The target is a putative pre-16S rRNA nuclease from the Bacteroidota/Chlorobiota group.

Target sequence: MVSKYLGIDYGLKRVGIAVSDEGKTISFSRTTFENDSNLFDKILNICREDLISKIIIGLPVKLNSEDTHITQSVKTFSAELKDFLNKQNIFPDFFFIDERYTSSLAQSYITESVKSKKKRKNKSLTDSISAQIILQDFLDREKNLTN

Starting minibinder sequence: MSEETREAIREFERKLRKLKEYFEEWVKKLVRYAEEAGEEGLDQYVIAYLIGKHKMKRRRREIEEQFRERLREIRRRQ

All structures and binding outcomes described here are computed predictions, with no measurement behind them.

The first candidate combines I47->L and R59->L, which together are expected to leave the complex about as stable as before. Both lie in the binder's second helix. L47 keeps the contact with target I129 and adds target Y109, while binder V46 loses target S113. L59 gives up the arginine's hydrogen bonds to the backbone of the target's tail, L145 to N147, and rests against target D140, L145 and T146. The starting sequence remains the working design.

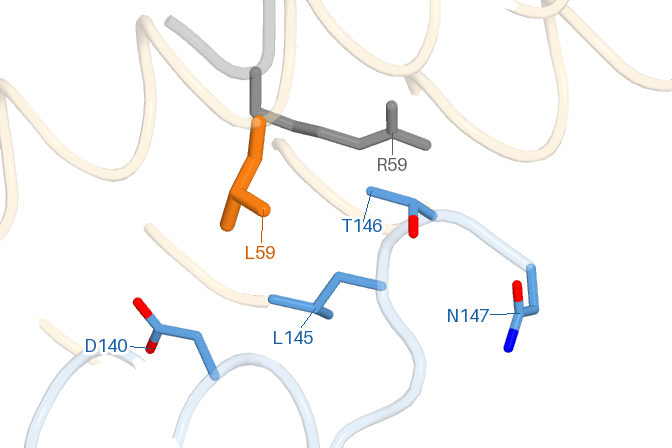
R59->L beside target D140, L145, T146 and N147, with the old side chain in gray, the new one in orange and target residues in blue. Dashes in these pictures mark polar contacts in a single prediction; only those that persist from model to model count as bonds in the text.

Owing to R59->L alone, the predicted complex strengthens. The leucine again trades backbone hydrogen bonds for nonpolar contact with target L145 and T146, while K15, in the binder's first helix, hydrogen-bonds to the backbone of target T146. Leucine plausibly suits the greasy side chain of L145, and the comparison suggests that I47->L offsets this benefit in the previous candidate. R59->L enters the working design.

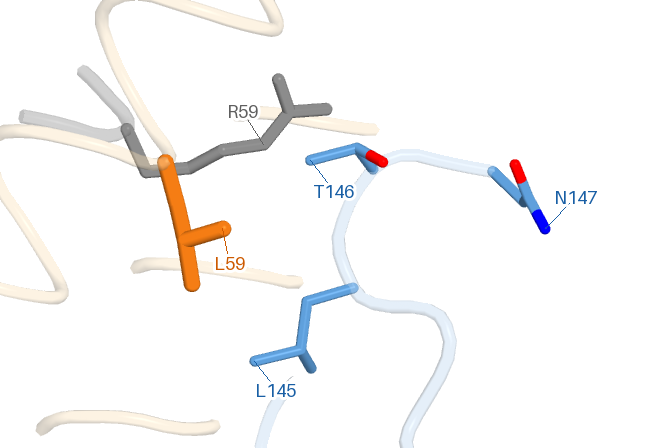
R59->L with target L145, T146 and N147.

As for K15->Q with K18->E, the binder is predicted to bind worse. K15 loses its hold on target T146 and N147, K18 loses its faint contact with target N144 and N147, and neither replacement finds a steady partner. Binder L19, Y22 and W26 also shed contacts. Long, positive side chains may suit the tail's backbone carbonyls better, but the two effects cannot be separated, and neither mutation is kept.

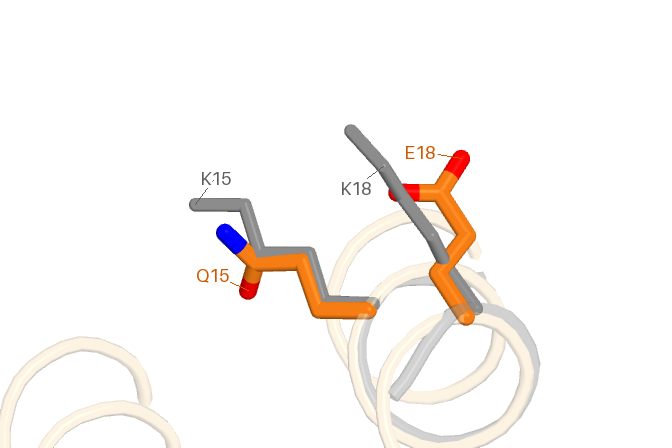
K15->Q and K18->E, with the old binder laid onto the new pose and no target residue near enough to be drawn.

Relative to the working design, M56->L makes little difference to the predicted association. The methionine, in the second helix, only grazes target L145, and the leucine has no steady target contact. There is apparently little to lose here, and M56 stays.

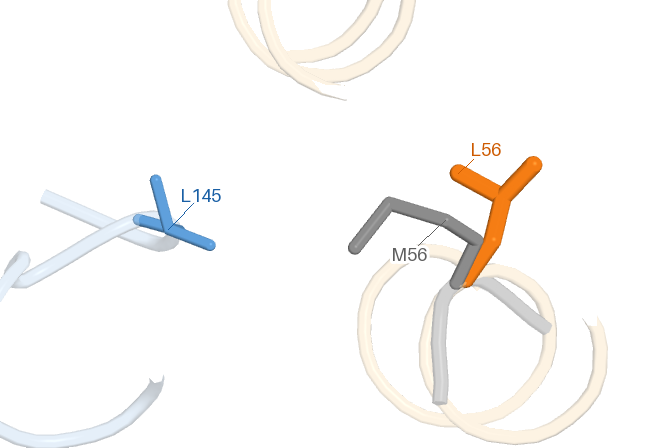
M56->L near target L145.

Once I51->L is made, the modelled interaction is severely undermined. In the second helix, I51 nestles among target Y109, Q132, I133 and Q136, whereas leucine reaches only Y109 and Q132. Binder K15 and L19 also lose contacts with the tail. The two residues are equal in size and similarly hydrophobic, so the site probably selects for shape, favoring isoleucine's branch close to the backbone. I51 is retained.

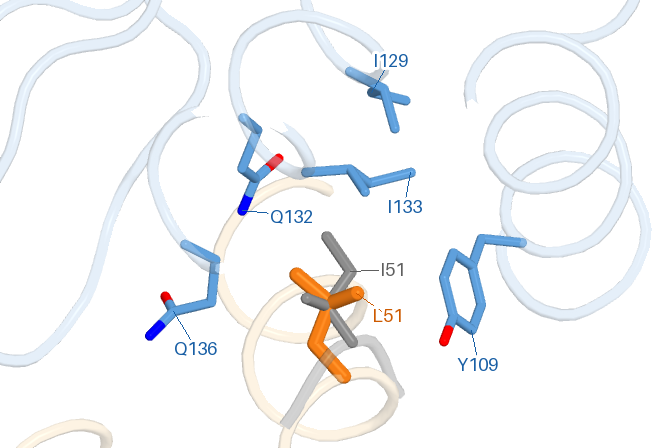
I51->L among target Y109, I129, Q132, I133 and Q136.

Note that the next mutation, K29->I, is expected to weaken the complex greatly. This lysine in the first helix forms a salt bridge with target D21 and lies along target I26. Isoleucine touches target D21, T25 and I26, but offers the carboxylate only hydrocarbon, which likely explains much of the loss. A new salt bridge between binder D43 and target K119 does not compensate, and the mutation is discarded.

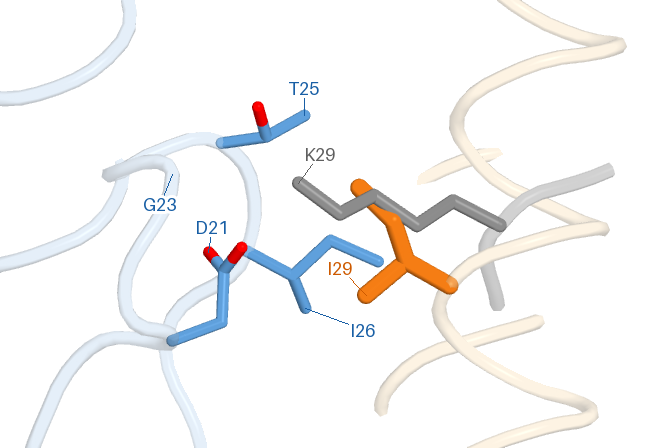
K29->I with target D21, G23, T25 and I26.

Owing to the pair I47->T and E62->S, the predicted complex weakens sharply. T47 still touches target I129 and adds a hydrogen bond to target S113, while S62, further along the second helix, loses the glutamate's contact with target T146. Binder K15 also leaves the tail. Less nonpolar surface at 47 or shorter reach at 62 could be responsible, and neither mutation is carried forward.

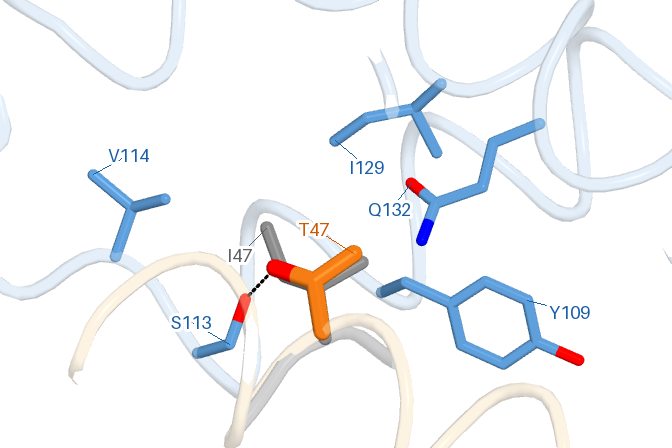
I47->T among target Y109, S113, V114, I129 and Q132.

As for K29->E, the binder ends up with far weaker predicted binding. Glutamate keeps the contact with target I26 but replaces the salt bridge with a negative charge near target D21, and binder Y45 loses target F28. Since both isoleucine and glutamate preserve contact with I26 and both fare poorly, the positive charge appears to be what matters. K29 stays.

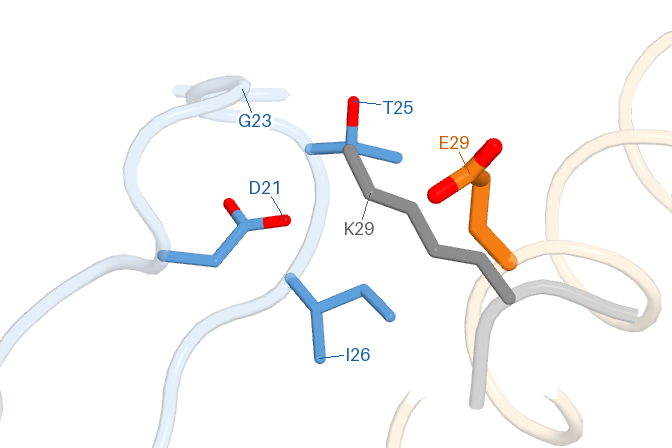
K29->E with target D21, G23, T25 and I26.

Relative to the working design, G52->Q strengthens the predicted association. Glycine makes no steady target contact from this point on the second helix, whereas glutamine lies against target Q136 and hydrogen-bonds to target D140. Binder Y22 and M56 gain contact with target D140 and L145 respectively, although binder K15 lets go of the tail. The amide seems to fill a polar gap, and glutamine also generally favors a helix more than glycine does. G52->Q joins the working design.

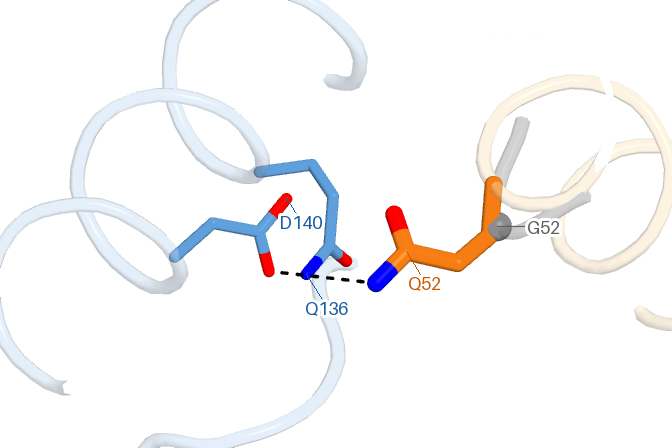
G52->Q with target Q136 and D140.

Once K18->R and R70->K are made, the modelled interaction is preserved at about its previous strength. K18 now hydrogen-bonds to the backbone of target N144, and arginine extends this to the backbone of target K143. Position 70, in the second helix, has no steady target contact with either residue. The working design is unchanged.

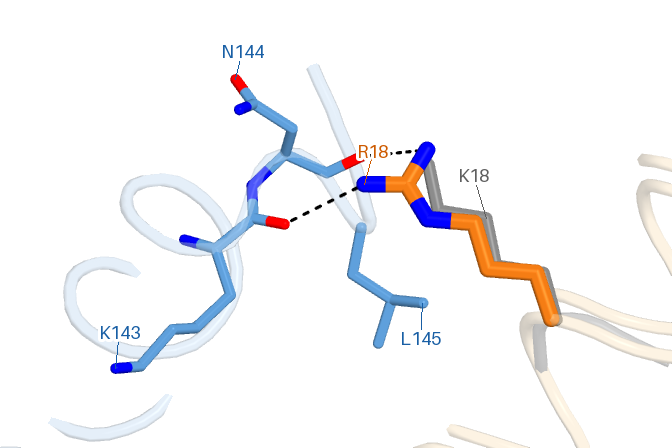
K18->R with target K143, N144 and L145.

Note that K18->R by itself is expected to leave the complex much as it is. The arginine again bonds to the backbone of target K143 and N144, so R70->K does not seem to have masked a gain. An extra hydrogen bond near a chain end may be worth little when water can satisfy the same groups. The mutation is not adopted here.

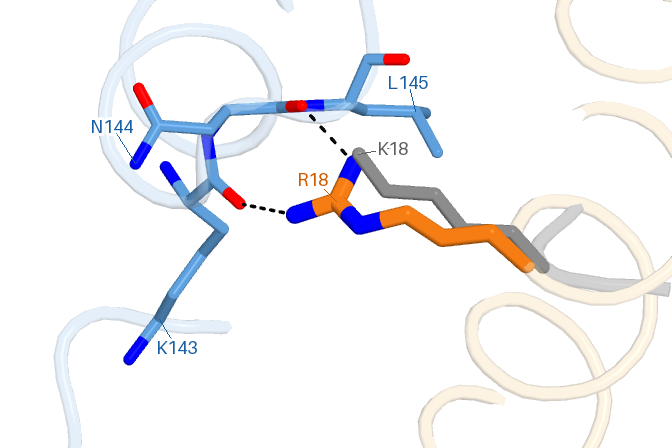
K18->R alone, with target K143, N144 and L145.

With K18->R and E39->P together, the predicted complex holds about as well as before. R18 makes the same backbone hydrogen bonds, and position 39, in the loop between the binder's helices, has no steady target contact as glutamate or proline. The loop appears to tolerate the more rigid residue without benefit, and the pair is set aside.

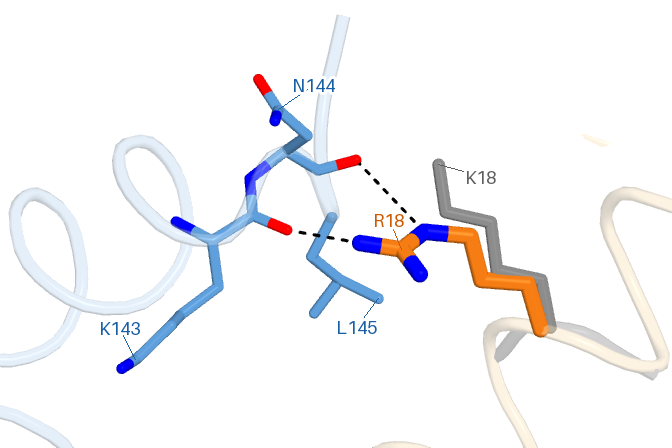
K18->R, from the candidate also carrying E39->P, with target K143, N144 and L145.

As for Q52->N, the binder is predicted to bind far worse. Asparagine carries the same amide on a side chain one methylene shorter, and it only brushes target Q136 and D140, losing the hydrogen bond to the latter. Both glycine and asparagine thus fall short of glutamine, which suggests that reach matters, perhaps along with helix preference. Q52 is retained.

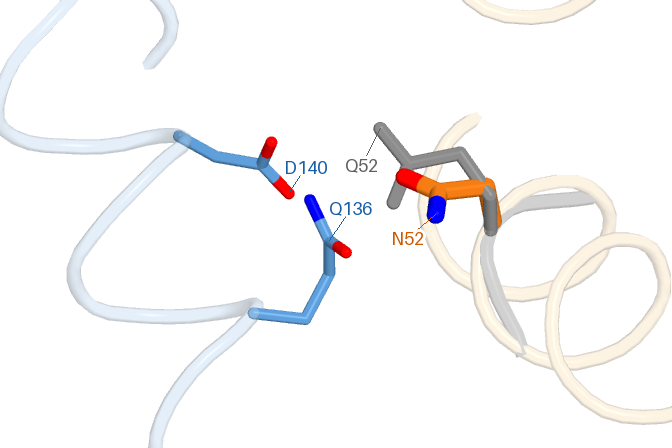
Q52->N with target Q136 and D140.

Relative to the working design, L30->F with A48->I weakens the predicted association. In the first helix, L30 rests on target I26 and F28, but phenylalanine scarcely meets I26 and loses F28. In the second helix, I48 reaches target F28 and Q132, while binder I51 loses Q132. The added bulk may disturb a close fit, though neither mutation can be blamed individually. Both are dropped.

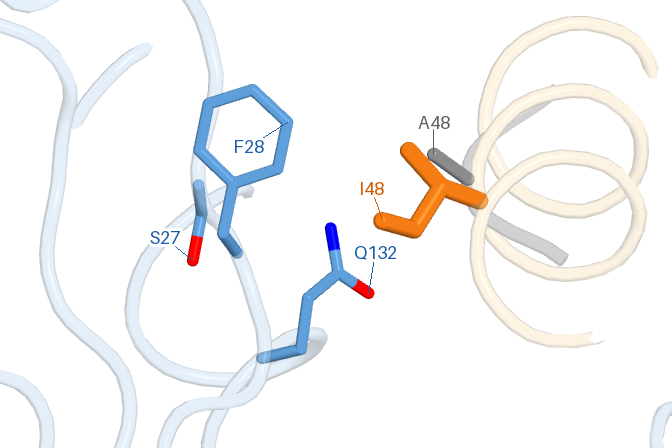
A48->I with target S27, F28 and Q132.

Once D43->K is made, the modelled interaction remains roughly as in the working design. The aspartate, early in the second helix, only skims target S113 and V114. Lysine brings a like charge close to target K119, while binder Q44 gains contact with target F28. The repulsion is perhaps softened by solvent at this edge of the interface. D43 stays.

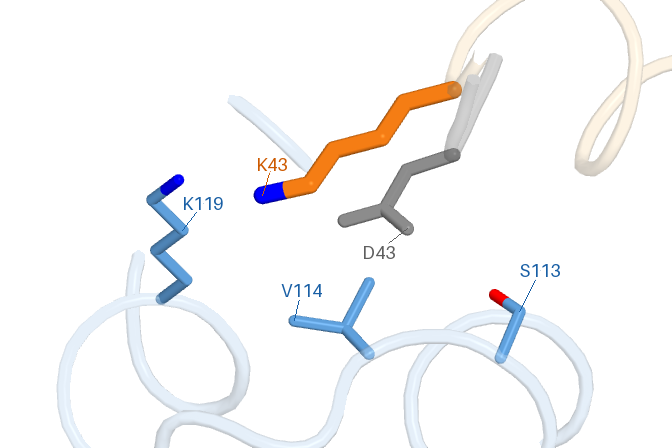
D43->K near target S113, V114 and K119.

Note that K18->R combined with K55->G is expected to strengthen the complex. R18 hydrogen-bonds to the backbone of target N144 and N147 and lies against target L145, and binder K15 regains the tail. Glycine, in the second helix, gives up the lysine's salt bridges to target D137 and D140, and binder M56 and L59 lose target L145. Because K18->R alone is neutral, the gain appears to need K55->G, either by itself or in concert with the arginine. Removing the lysine may let the tail settle differently, but the contacts do not fully explain the result. Both mutations enter the working design.

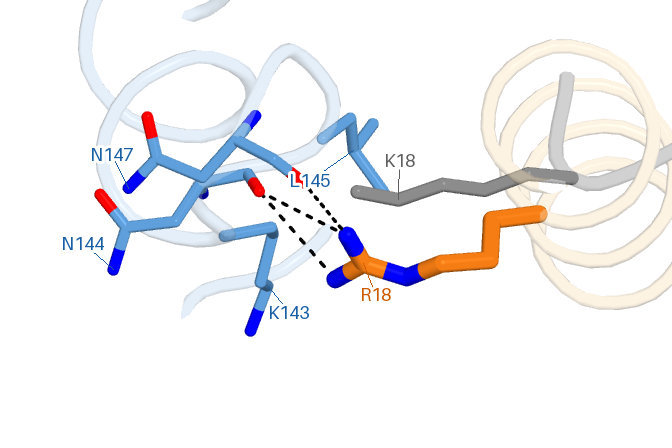
K18->R, from the candidate also carrying K55->G, with target K143, N144, L145 and N147.

With D43->E in place, the predicted complex stays about as stable as before. The longer glutamate touches target V114 and forms a salt bridge with target K119, where aspartate only skims target S113, V114 and K115. Neither attraction nor repulsion toward K119 has moved the outcome appreciably, suggesting that this position contributes little. The mutation is not kept.

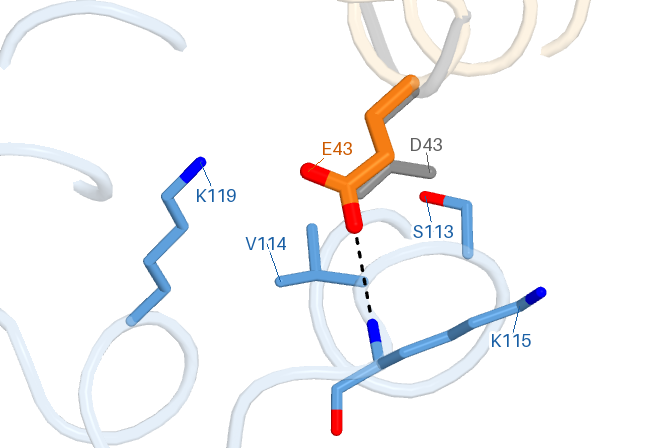
D43->E with target S113, V114, K115 and K119.

The best design overall carries K18->R, G52->Q, K55->G and R59->L. It is predicted to bind far better than the starting sequence, and its interface is modelled with confidence.

Final minibinder sequence: MSEETREAIREFERKLRRLKEYFEEWVKKLVRYAEEAGEEGLDQYVIAYLIQKHGMKRLRREIEEQFRERLREIRRRQ

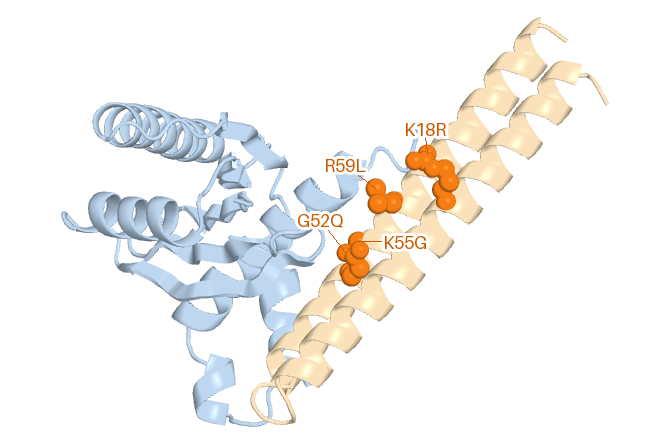
The whole final complex, with the target in pale blue, the binder in pale orange and the side chains that differ from the start as orange spheres.

Against this target, the predictions favor a closely fitted nonpolar core supported by well-placed polar groups. The clearest preferences are for isoleucine at binder position 51, among target Y109, Q132, I133 and Q136; a positive side chain at 29, paired with target D21; and glutamine at 52, long enough to reach target D140. Around these, binder W26, L30, Y33 and Y45 cover the target's I26 and F28, binder I47 and L50 meet target I129 and Y109 respectively, and binder Y22 hydrogen-bonds to target D140. Most of these surrounding residues are never varied alone, so their roles are inferred mainly from the structures.

Near the target's tail, the predictions favor leucine over arginine at 59, and long, basic residues at 15 and 18 that can donate hydrogen bonds to the backbone, with the gain from arginine at 18 appearing only alongside glycine at 55. They disfavor changing the branching at 51, removing or reversing the charge at 29 and shortening 52. With less certainty about which partner is responsible, they also disfavor enlarging 30 and 48 together, making 47 and 62 small and polar together, and stripping the positive charges from 15 and 18. The mutations tried at 39, 43, 56 and 70 make little predicted difference, and an added salt bridge or hydrogen bond at the rim is not in itself a sign of a better design.